# Tuning an antibody Fv against a RelE/ParE family toxin

The target was a type II toxin-antitoxin system RelE/ParE family toxin from an Anaerolineales bacterium.

Target sequence: MKAKILWLESALQDLEALSAKDIDLILRRVDLLSTFSFMGAPMLFDEWEGYRQLICGNQRVIYQVLEDGKIIEIAYIRHTCQHL

Starting Fv: VH: EVQLLESGGGLVQPGGSLRLSCAASGFTFRFAPMSWVRQAPGKGLEWVSAIGYKPSDTYYADSVKGRFTISRDNSKNTLYLQMNSLRDEDTAVYYCAKNSNPYRLSYSDDWGQGTLVTVSS VL: DIQMTQSPSSLSASVGDRVTITCQASQDIGYSLNWYQQRPGKAPKLLIFEADSLETGVPSRFSGSGSGTDFTFTISSLQPEDIATYYCQQSDNNPLTFGQGTKLEIK

This is the structural model for those sequences.
Amino acid sequence: MKAKILWLESALQDLEALSAKDIDLILRRVDLLSTFSFMGAPMLFDEWEGYRQLICGNQRVIYQVLEDGKIIEIAYIRHTCQHL
Amino acid sequence: EVQLLESGGGLVQPGGSLRLSCAASGFTFRFAPMSWVRQAPGKGLEWVSAIGYKPSDTYYADSVKGRFTISRDNSKNTLYLQMNSLRDEDTAVYYCAKNSNPYRLSYSDDWGQGTLVTVSS
Amino acid sequence: DIQMTQSPSSLSASVGDRVTITCQASQDIGYSLNWYQQRPGKAPKLLIFEADSLETGVPSRFSGSGSGTDFTFTISSLQPEDIATYYCQQSDNNPLTFGQGTKLEIK
């Protein structure tokens, strides 16, 4: 069973600000989350409890695995040098 | 709420042209792959054309290639299908459909109600 | 092009019956098989994506299974509102192709 990928508006706005190369890499890597939902690492900060991060070049994709693995919610994209 | 509203259907003679529009709202249109799917009266569904989030990523069924042109205007949240050299077999209800996955053309998770194109002499 | 063959083309069943529809692909499509419902006079609606994944808001009586070339769609207990035509559709390769449809009627 594959999870459905749901992009939040915040993540799509973050994506729109990136280069075409970064967008393509992120979309390809995020697509893998439908099968490998936990390939991103858990986030270490208390305000990010329950979130995971998938590193795509210099960008991190912040997401959650919801509804017992049926939904992958893509919430934010942040530069790896950006404070969280 | 996702809404897809097709328009531009009508009666046209063989060899004529029509342009279909699909006005989109309730989602980020710019990153949504979009498709046109048609259904001839009393018949099944037939995929016609699709466009990726990059407007240059266009795909066509062989039956319409060279005659139909899919395009999108991301500033107006509108999908188009320019239909030229229309034939009797193009008579169908034309549906606009979207996929929520920006990466690939796949299943269509939201559909419009369709617009009827009738090609008749 | 990948040909999709549905069986049966039509069927009638009673409320409460288990209904099974099959779909066969002309080549291996992995799990890239989707199921749509089209009620009379309405637009199609996605029910199952990627062979066995239930779309949000779809009743649990609907299910899908299979991989490769042979796929099955099941309604565990038929309800009156399930009168529709059901389509399988492959999404492994362009052009995306549909089965010919299965018309389901209530006895």
């Amino acid at each position: 069973m594959k999870a459905k990928i749901l992009w939040l508006e915040s993540a799509l706005q973050d994506l729109e600000a990136l280069s075409a190369k970064d967008i393509d890499l992120i979309l390809r890597r995020v697509d893998l989350l439908s099968t490998f939902s936990f390939m991103g690492a858990p986030m270490l900060f208390d305000e990010w409890e329950g979130y995971r991060q998938l590193i795509c070049g210099n960008q991190r994709v912040i997401y959650q695995v919801l509804e017992d693995g049926k939904i992958i919610e893509i919430a934010y994209i942040r530069h790896t040098c950006q404070h969280l | 709420e996702v809404q897809l509203l097709e328009s531009g259907g009508g009666l046209v003679q063989p060899g004529g042209s029509l342009r279909l529009s699909c006005a989109a709202s309730g989602f980020t249109f710019r990153f949504a792959p979009m498709s046109w799917v048609r259904q001839a009266p009393g018949k099944g569904l037939e995929w016609v054309s699709a466009i990726g989030y990059k407007p240059s990523d266009t795909y066509y069924a062989d039956s319409v290639k060279g005659r139909f042109t899919i395009s999108r205007d991301n500033s107006k949240n509108t999908l188009y299908l320019q239909m030229n050299s229309l034939r009797d077999e193009d008579t169908a209800v034309y549906y606009c459909a979207k996929n929520s996955n920006p990466y690939r053309l796949s299943y269509s998770d939201d559909w419009g109600q369709g617009t009827l194109v009738t090609v008749s002499s | 092009d990948i040909q999709m063959t549905q069986s049966p083309s039509s069927l009638s069943a009673s409320v409460g019956d288990r209904v099974t529809i099959t779909c066969q692909a002309s080549q291996d499509i992995g799990y890239s098989l989707n199921w749509y419902q089209q009620r009379p006079g309405k637009a199609p609606k996605l029910l199952i994506f990627e062979a066995d994944s239930l779309e949000t808001g779809v009743p649990s009586r609907f299910s899908g299974s299979g991989s490769g070339t042979d796929f099955t769609f099941t309604i565990s207990s038929l309800q009156p509102e399930d009168i529709a035509t059901y389509y399988c559709q492959q999404s492994d390769n362009n052009p995306l192709t549909f089965g010919q449809g299965t018309k389901l009627e209530i006895k």

All structures and binding outcomes here were computed with a model, not measured. Numbering is sequential along each chain. Antibody residues carry a VH or VL label, and unlabelled residues belong to the target.

At the start, VH lay across the target's helices. VH Thr28 hydrogen-bonded to Glu9, and VH Phe31 nestled among Leu12, Leu15, Glu16 and Ile23. VH Tyr53 and VH Lys54 engaged Asp24, while CDR-H3 reached Trp7, Leu27, Arg28 and Asp31. VL met the basic N-terminus, with VL Glu50 pairing with Lys2 and VL Glu55 with Lys4.

Each design was built on, and compared with, the best so far, called the parent sequence.

## 1. VH Lys54 to Gln, Asn101 to Lys and Pro102 to Arg

If tested, these swaps should come out far behind the parent sequence. The original residues supplied, respectively, a salt bridge to Asp24, a hydrogen bond to Asp31 and packing against Trp7 and Leu27. The variant could not be placed reliably. A charge beside that hydrophobic patch may have been costly, but no swap was isolated.

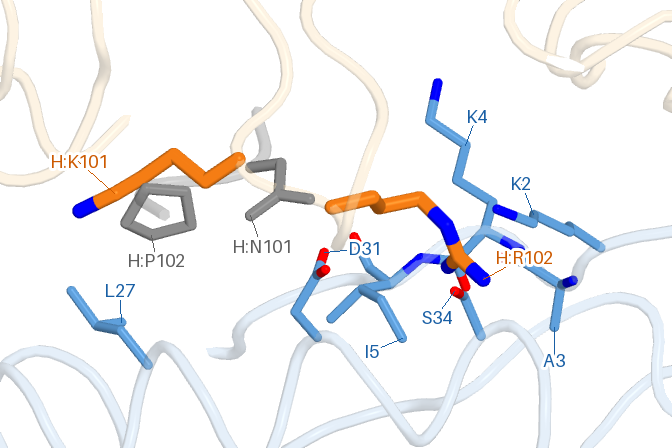
VH Pro102 to Arg and Asn101 to Lys, overlaid on the earlier pose near Lys4, Leu27 and Asp31, with old side chains gray, new ones orange and target residues blue. Each close-up shows one of several predicted models, with close polar atoms joined by dashes; only those that persist from model to model count as bonds in the text.

## 2. VH Phe31 to Leu

This swap seemed to diminish predicted affinity sharply. The ring had rested against Leu12, Leu15, Glu16 and Ile23, and with leucine no convincing pose emerged. Hydrophobicity alone was apparently insufficient without the ring's broad face.

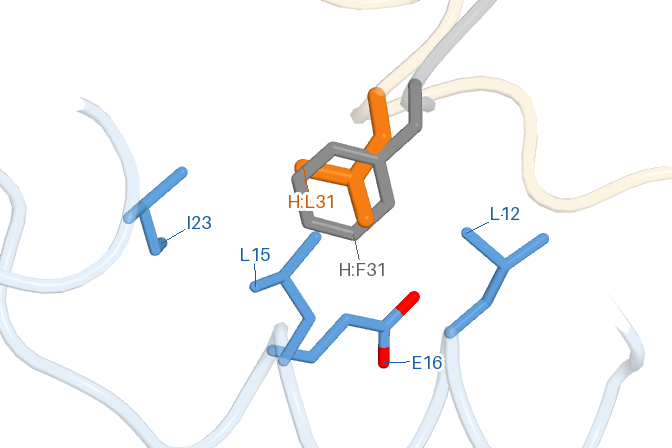
VH Phe31 to Leu beside Leu12, Leu15, Glu16 and Ile23.

## 3. VL Asp52 to Ser and Ser53 to Trp

Modelled binding for this pair showed a large gain, and it became the parent sequence. VL Ser53 had hydrogen-bonded to the Lys2 backbone, whereas tryptophan spread across Met1, Lys2, Ala3 and Lys70. VL Glu50 picked up that backbone bond, VL Phe49 reached Lys70, and the VL Leu54 backbone bonded to Lys70. With VL position 52 peripheral before and after, the indole was the likelier contributor, though it was not tried alone.

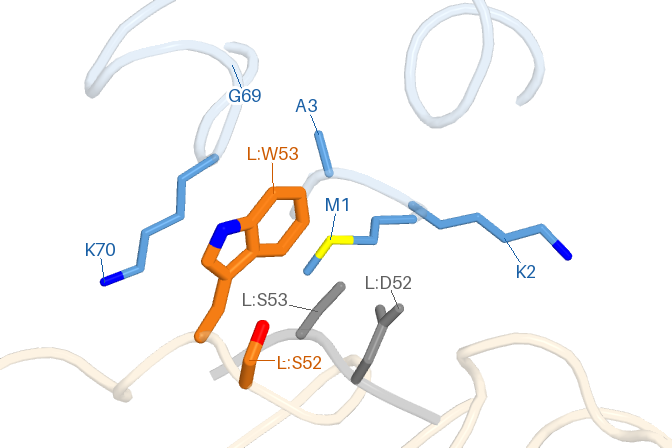
VL Ser53 to Trp and Asp52 to Ser near Met1, Lys2, Ala3 and Lys70.

## 4. VH Pro102 to Val, VL Tyr31 to Lys and VL Ser52 to Thr

In a test, this design would be expected to trail the parent sequence. Valine kept Trp7 but lost Leu27, and VH Asn101 lost its bond to Asp31. VL Lys31 still touched Met1, while VL Thr52 made no lasting contact. Looser CDR-H3 packing was one plausible cause.

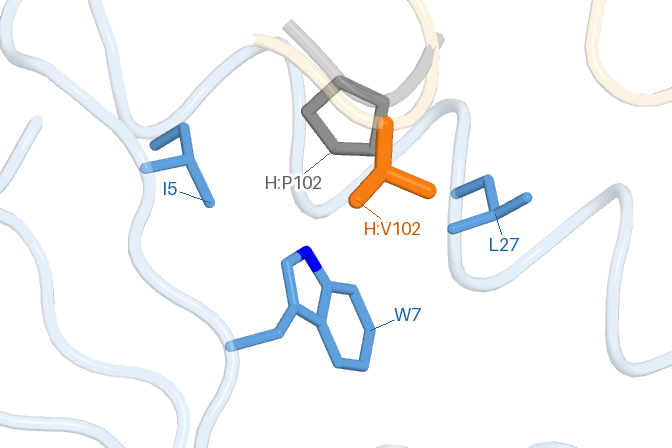
VH Pro102 to Val with Ile5, Trp7 and Leu27.

## 5. VH Tyr53 to Thr, Asn101 to Val and Tyr103 to Arg

These swaps appeared to weaken computed affinity greatly, leaving no dependable pose. Both tyrosines had leaned on Leu27, while VH Tyr53 bonded to Asp24 and VH Asn101 to Asp31. Changing so much along one helix probably removed too much support.

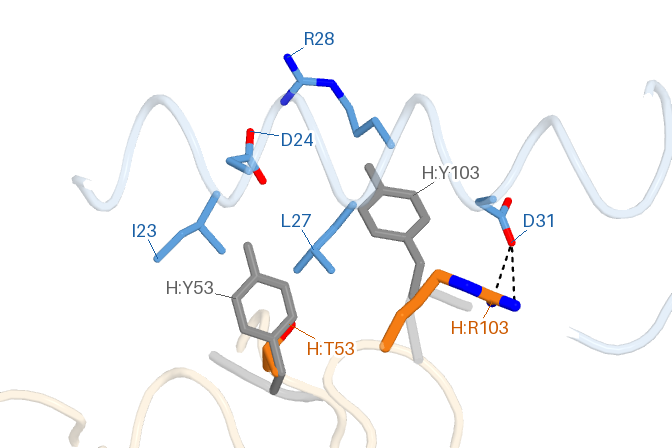
VH Tyr103 to Arg and Tyr53 to Thr near Asp24, Leu27, Arg28 and Asp31.

## 6. VH Tyr53 to Trp and Pro102 to Leu

For this variant, the predicted result was a large loss in binding. The pose shifted. Tryptophan kept Leu27 but lacked tyrosine's bond to Asp24, and leucine kept Trp7 while trading Leu27 for Leu12. The VH Lys54 salt bridge, the VH Asn101 hydrogen bond and VH Tyr103's contact with Leu27 all disappeared. New contacts with Lys4, Ile5 and Glu9 apparently did not compensate.

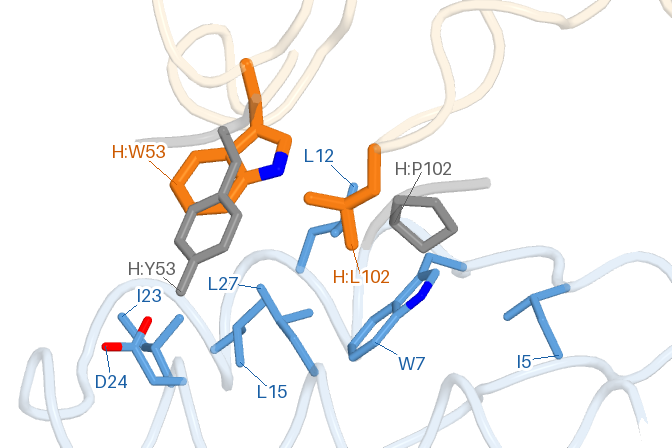
VH Pro102 to Leu and Tyr53 to Trp around Trp7, Leu12, Asp24 and Leu27.

## 7. VH Tyr53 to Arg, VL Trp53 to Arg and VL Glu55 to Tyr

Put to the test, this combination should fall well below the parent sequence. It removed aromatic packing at both Leu27 and the N-terminus, along with a salt bridge to Lys4, and its placement became uncertain. Making VL more positive beside the target's lysines may have added repulsion.

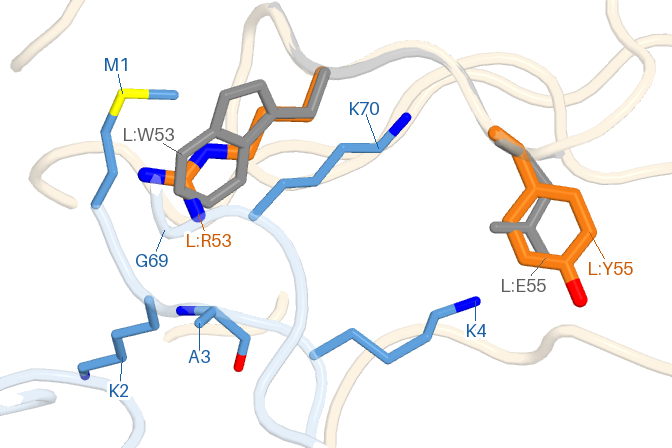
VL Trp53 to Arg and Glu55 to Tyr, overlaid on the earlier pose near Lys2, Lys4 and Lys70.

## 8. VH Thr28 to Asp and Tyr53 to Trp

The pair seemed to cut modelled affinity steeply, and no reliable complex formed. Threonine had bonded to Glu9 and touched Leu12, so aspartate risked putting like charges together. Tryptophan also lacked the hydroxyl available to Asp24. Either could have contributed.

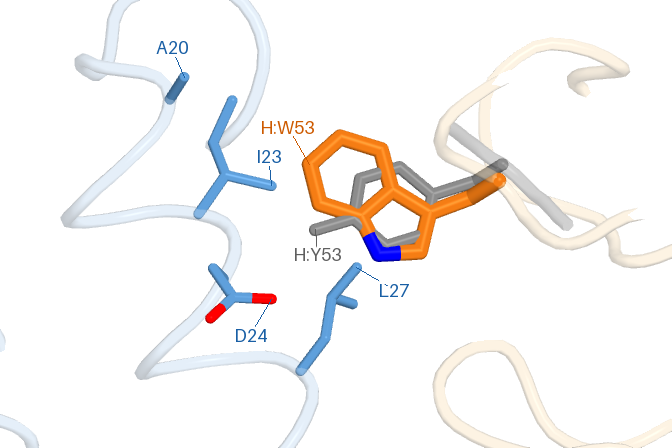
VH Tyr53 to Trp near Ala20, Ile23, Asp24 and Leu27.

## 9. VH Phe31 to Leu, VH Tyr103 to Phe and VL Glu50 to Asp

Computed binding for this variant dropped far below that of the parent sequence, without a trustworthy pose. VH Tyr103 had covered Leu27, Arg28 and Asp31, and VL Glu50 had met Met1 and Lys2. Because VH Leu31 alone had been very damaging in design 2, little could be concluded about the other swaps.

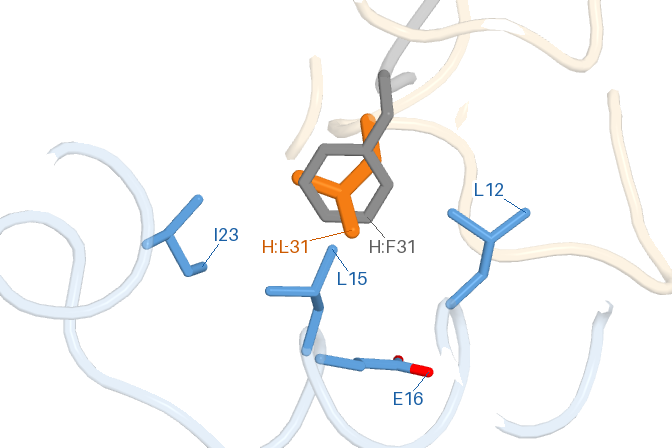
VH Phe31 to Leu amid Leu12, Leu15, Glu16 and Ile23.

## 10. VH Tyr103 to Asp and Asp109 to Trp

If tested, these swaps should finish far behind the parent sequence. Neither new residue held onto the target, forfeiting tyrosine's helix packing and aspartate's salt bridge to Lys4. The Fv shifted, gaining contacts at Lys4, Leu6 and Glu9 but losing its bonds to Asp24 and the one from VH Asn101 to Asp31. Repulsion between VH Asp103 and Asp31 may have encouraged the move.

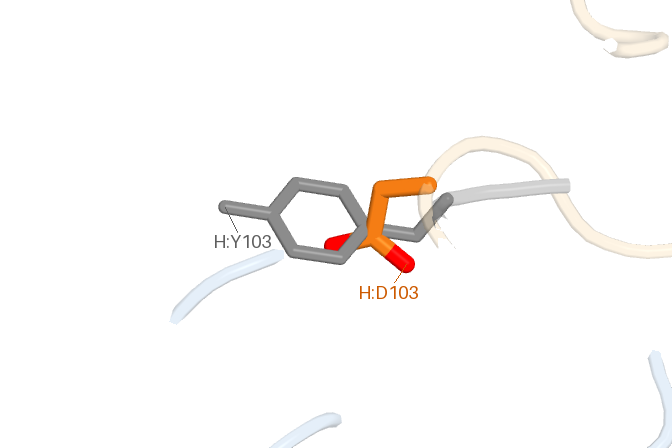
VH Tyr103 to Asp, with the old binder overlaid on the new pose and no target residue close enough to draw.

## 11. VH Phe31 to Val

Valine appeared to reduce predicted affinity severely. As with leucine, the model could not settle on a pose. Both results suggested that the surface around Leu15 and Ile23 needed more than a smaller aliphatic side chain could offer.

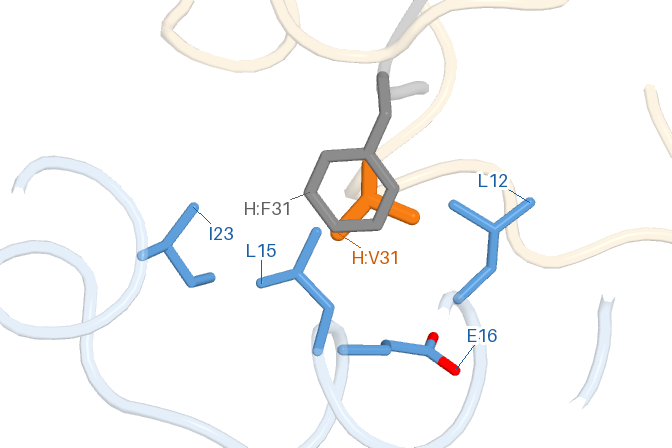
VH Phe31 to Val facing Leu12, Leu15, Glu16 and Ile23.

## 12. VH Pro33 to Ile, Gly52 to Lys and Tyr53 to Trp

This variant gave a gain in modelled binding and became the parent sequence. Tryptophan gave up the hydrogen bond to Asp24 but lay along Ala20, Ile23, Asp24 and Leu27. VH positions 33 and 52 had no stable target contact before or after. Since VH Trp53 had also appeared in the much poorer designs 6 and 8, these neighbours may have helped seat it indirectly.

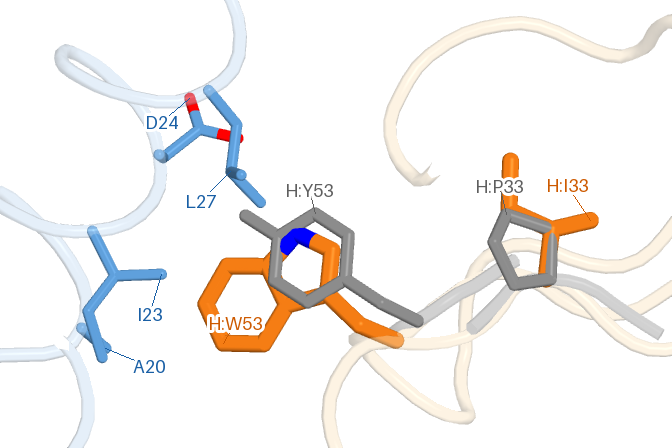
VH Tyr53 to Trp and Pro33 to Ile, with Ala20, Ile23, Asp24 and Leu27.

## 13. VH Tyr103 to Arg

On testing, this swap would be expected to lag the parent sequence. Arginine still touched Leu27, Arg28 and Asp31, and VH Arg30 gained contact with Glu16. However, VH Trp53 lost Asp24 and VH Asn101 lost its bond to Asp31. A neutral ring probably suited this mixed surface better than a positive charge beside Arg28.

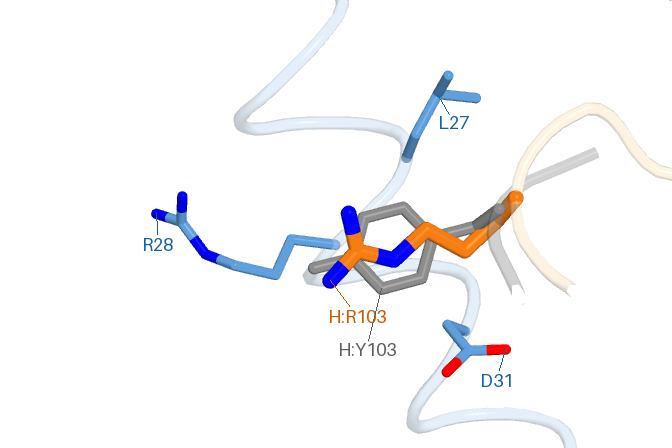
VH Tyr103 to Arg against Leu27, Arg28 and Asp31.

## 14. VH Pro102 to Leu

This swap seemed to enhance predicted affinity and joined the parent sequence. Like proline, leucine contacted Trp7 and Leu27. VH Arg30 reached Glu16, but it had in design 13 too, so the contacts did not fully explain the gain. Leucine may have filled the space better, although design 6 suggested that this depended on the surrounding sequence.

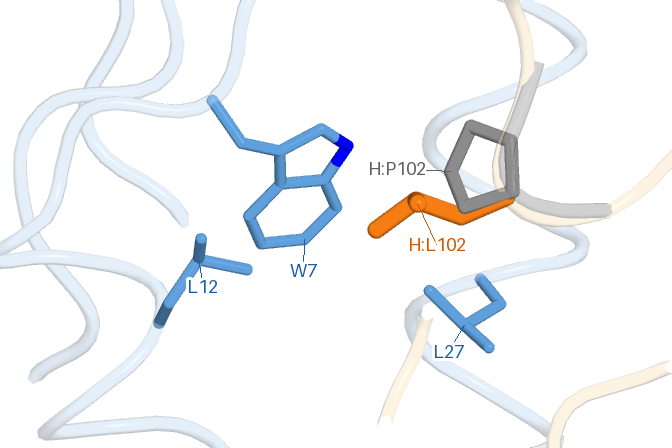
VH Pro102 to Leu beside Trp7, Leu12 and Leu27.

## 15. VL Ser52 to Asp and Trp53 to Asn

For this pair, computed binding showed a loss relative to the parent sequence. Asparagine only grazed Met1, as VL position 52 did before and after, so the indole's broad coverage was gone. VL Phe49 also lost Lys70, VH Tyr107 lost Lys4, and VH Asn101 lost its bond to Asp31. This mirrored design 3, again suggesting that the large ring mattered.

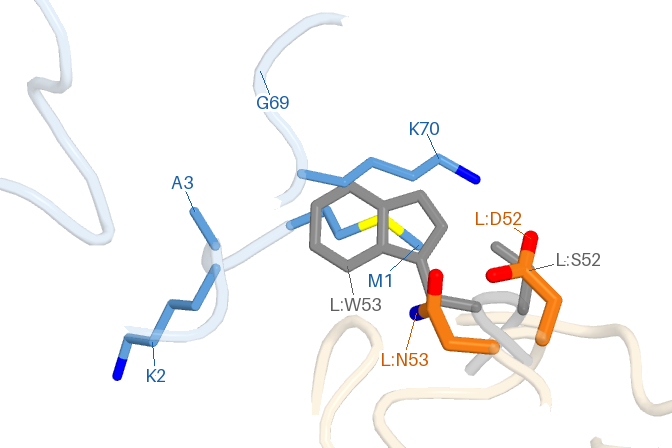
VL Trp53 to Asn and Ser52 to Asp near Met1, Lys2, Ala3 and Lys70.

## 16. VH Thr28 to Ile, VH Arg104 to Lys and VL Phe49 to Pro

If tested, this design should come out behind the parent sequence. Isoleucine retained Leu12 but could not bond to Glu9. Lysine, like arginine, paired with Asp31 while sitting near the like-charged Lys2. Proline abandoned the framework ring's contacts with Lys4 and Lys70, although VL Trp53 reached Lys4. The lost bond and ring seemed likelier causes than the conservative swap.

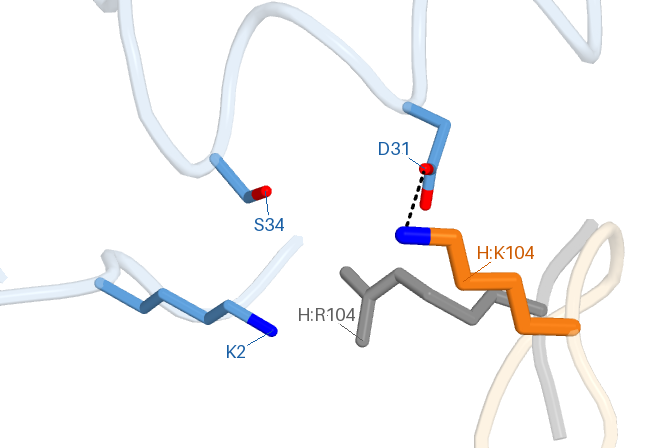
VH Arg104 to Lys near Lys2, Asp31 and Ser34.

## What the target wants from a binder

Design 14 was the best overall, with a confidently modelled interface and predicted binding far better than the start. It carried VH Ile33, Lys52, Trp53 and Leu102, plus VL Ser52 and Trp53.

Final Fv: VH: EVQLLESGGGLVQPGGSLRLSCAASGFTFRFAIMSWVRQAPGKGLEWVSAIKWKPSDTYYADSVKGRFTISRDNSKNTLYLQMNSLRDEDTAVYYCAKNSNLYRLSYSDDWGQGTLVTVSS VL: DIQMTQSPSSLSASVGDRVTITCQASQDIGYSLNWYQQRPGKAPKLLIFEASWLETGVPSRFSGSGSGTDFTFTISSLQPEDIATYYCQQSDNNPLTFGQGTKLEIK

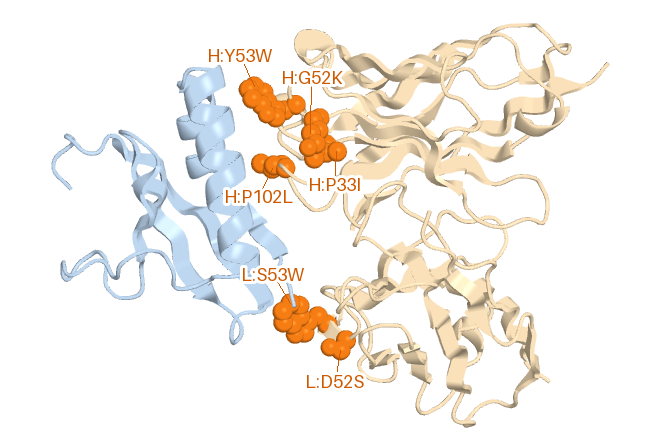
The final complex, with the target pale blue, the binder pale orange and side chains that differ from the start as orange spheres.

The predictions favored broad aromatic faces: VH Phe31 against Leu15 and Ile23, VH Tyr103 over Leu27 and Arg28, and VL Trp53 across the N-terminus and Lys70, supported by VL Phe49. VH Trp53 and a hydrophobic VH Leu102 suited the surface around Leu27, but were favored only in designs that also had VH Ile33 and Lys52.

Around that packing, the favored designs kept complementary polar partners: VH Thr28 for Glu9, VH Lys54 for Asp24, VH Asn101 and VH Arg104 for Asp31, and VL Glu55 for Lys4. These were changed only in combination, so their individual worth remained uncertain.

The predictions argued most clearly against shrinking VH Phe31 or putting a charge at VH position 103. More tentatively, they disfavored stripping the VL rings or placing like charges near Glu9 and the N-terminal lysines.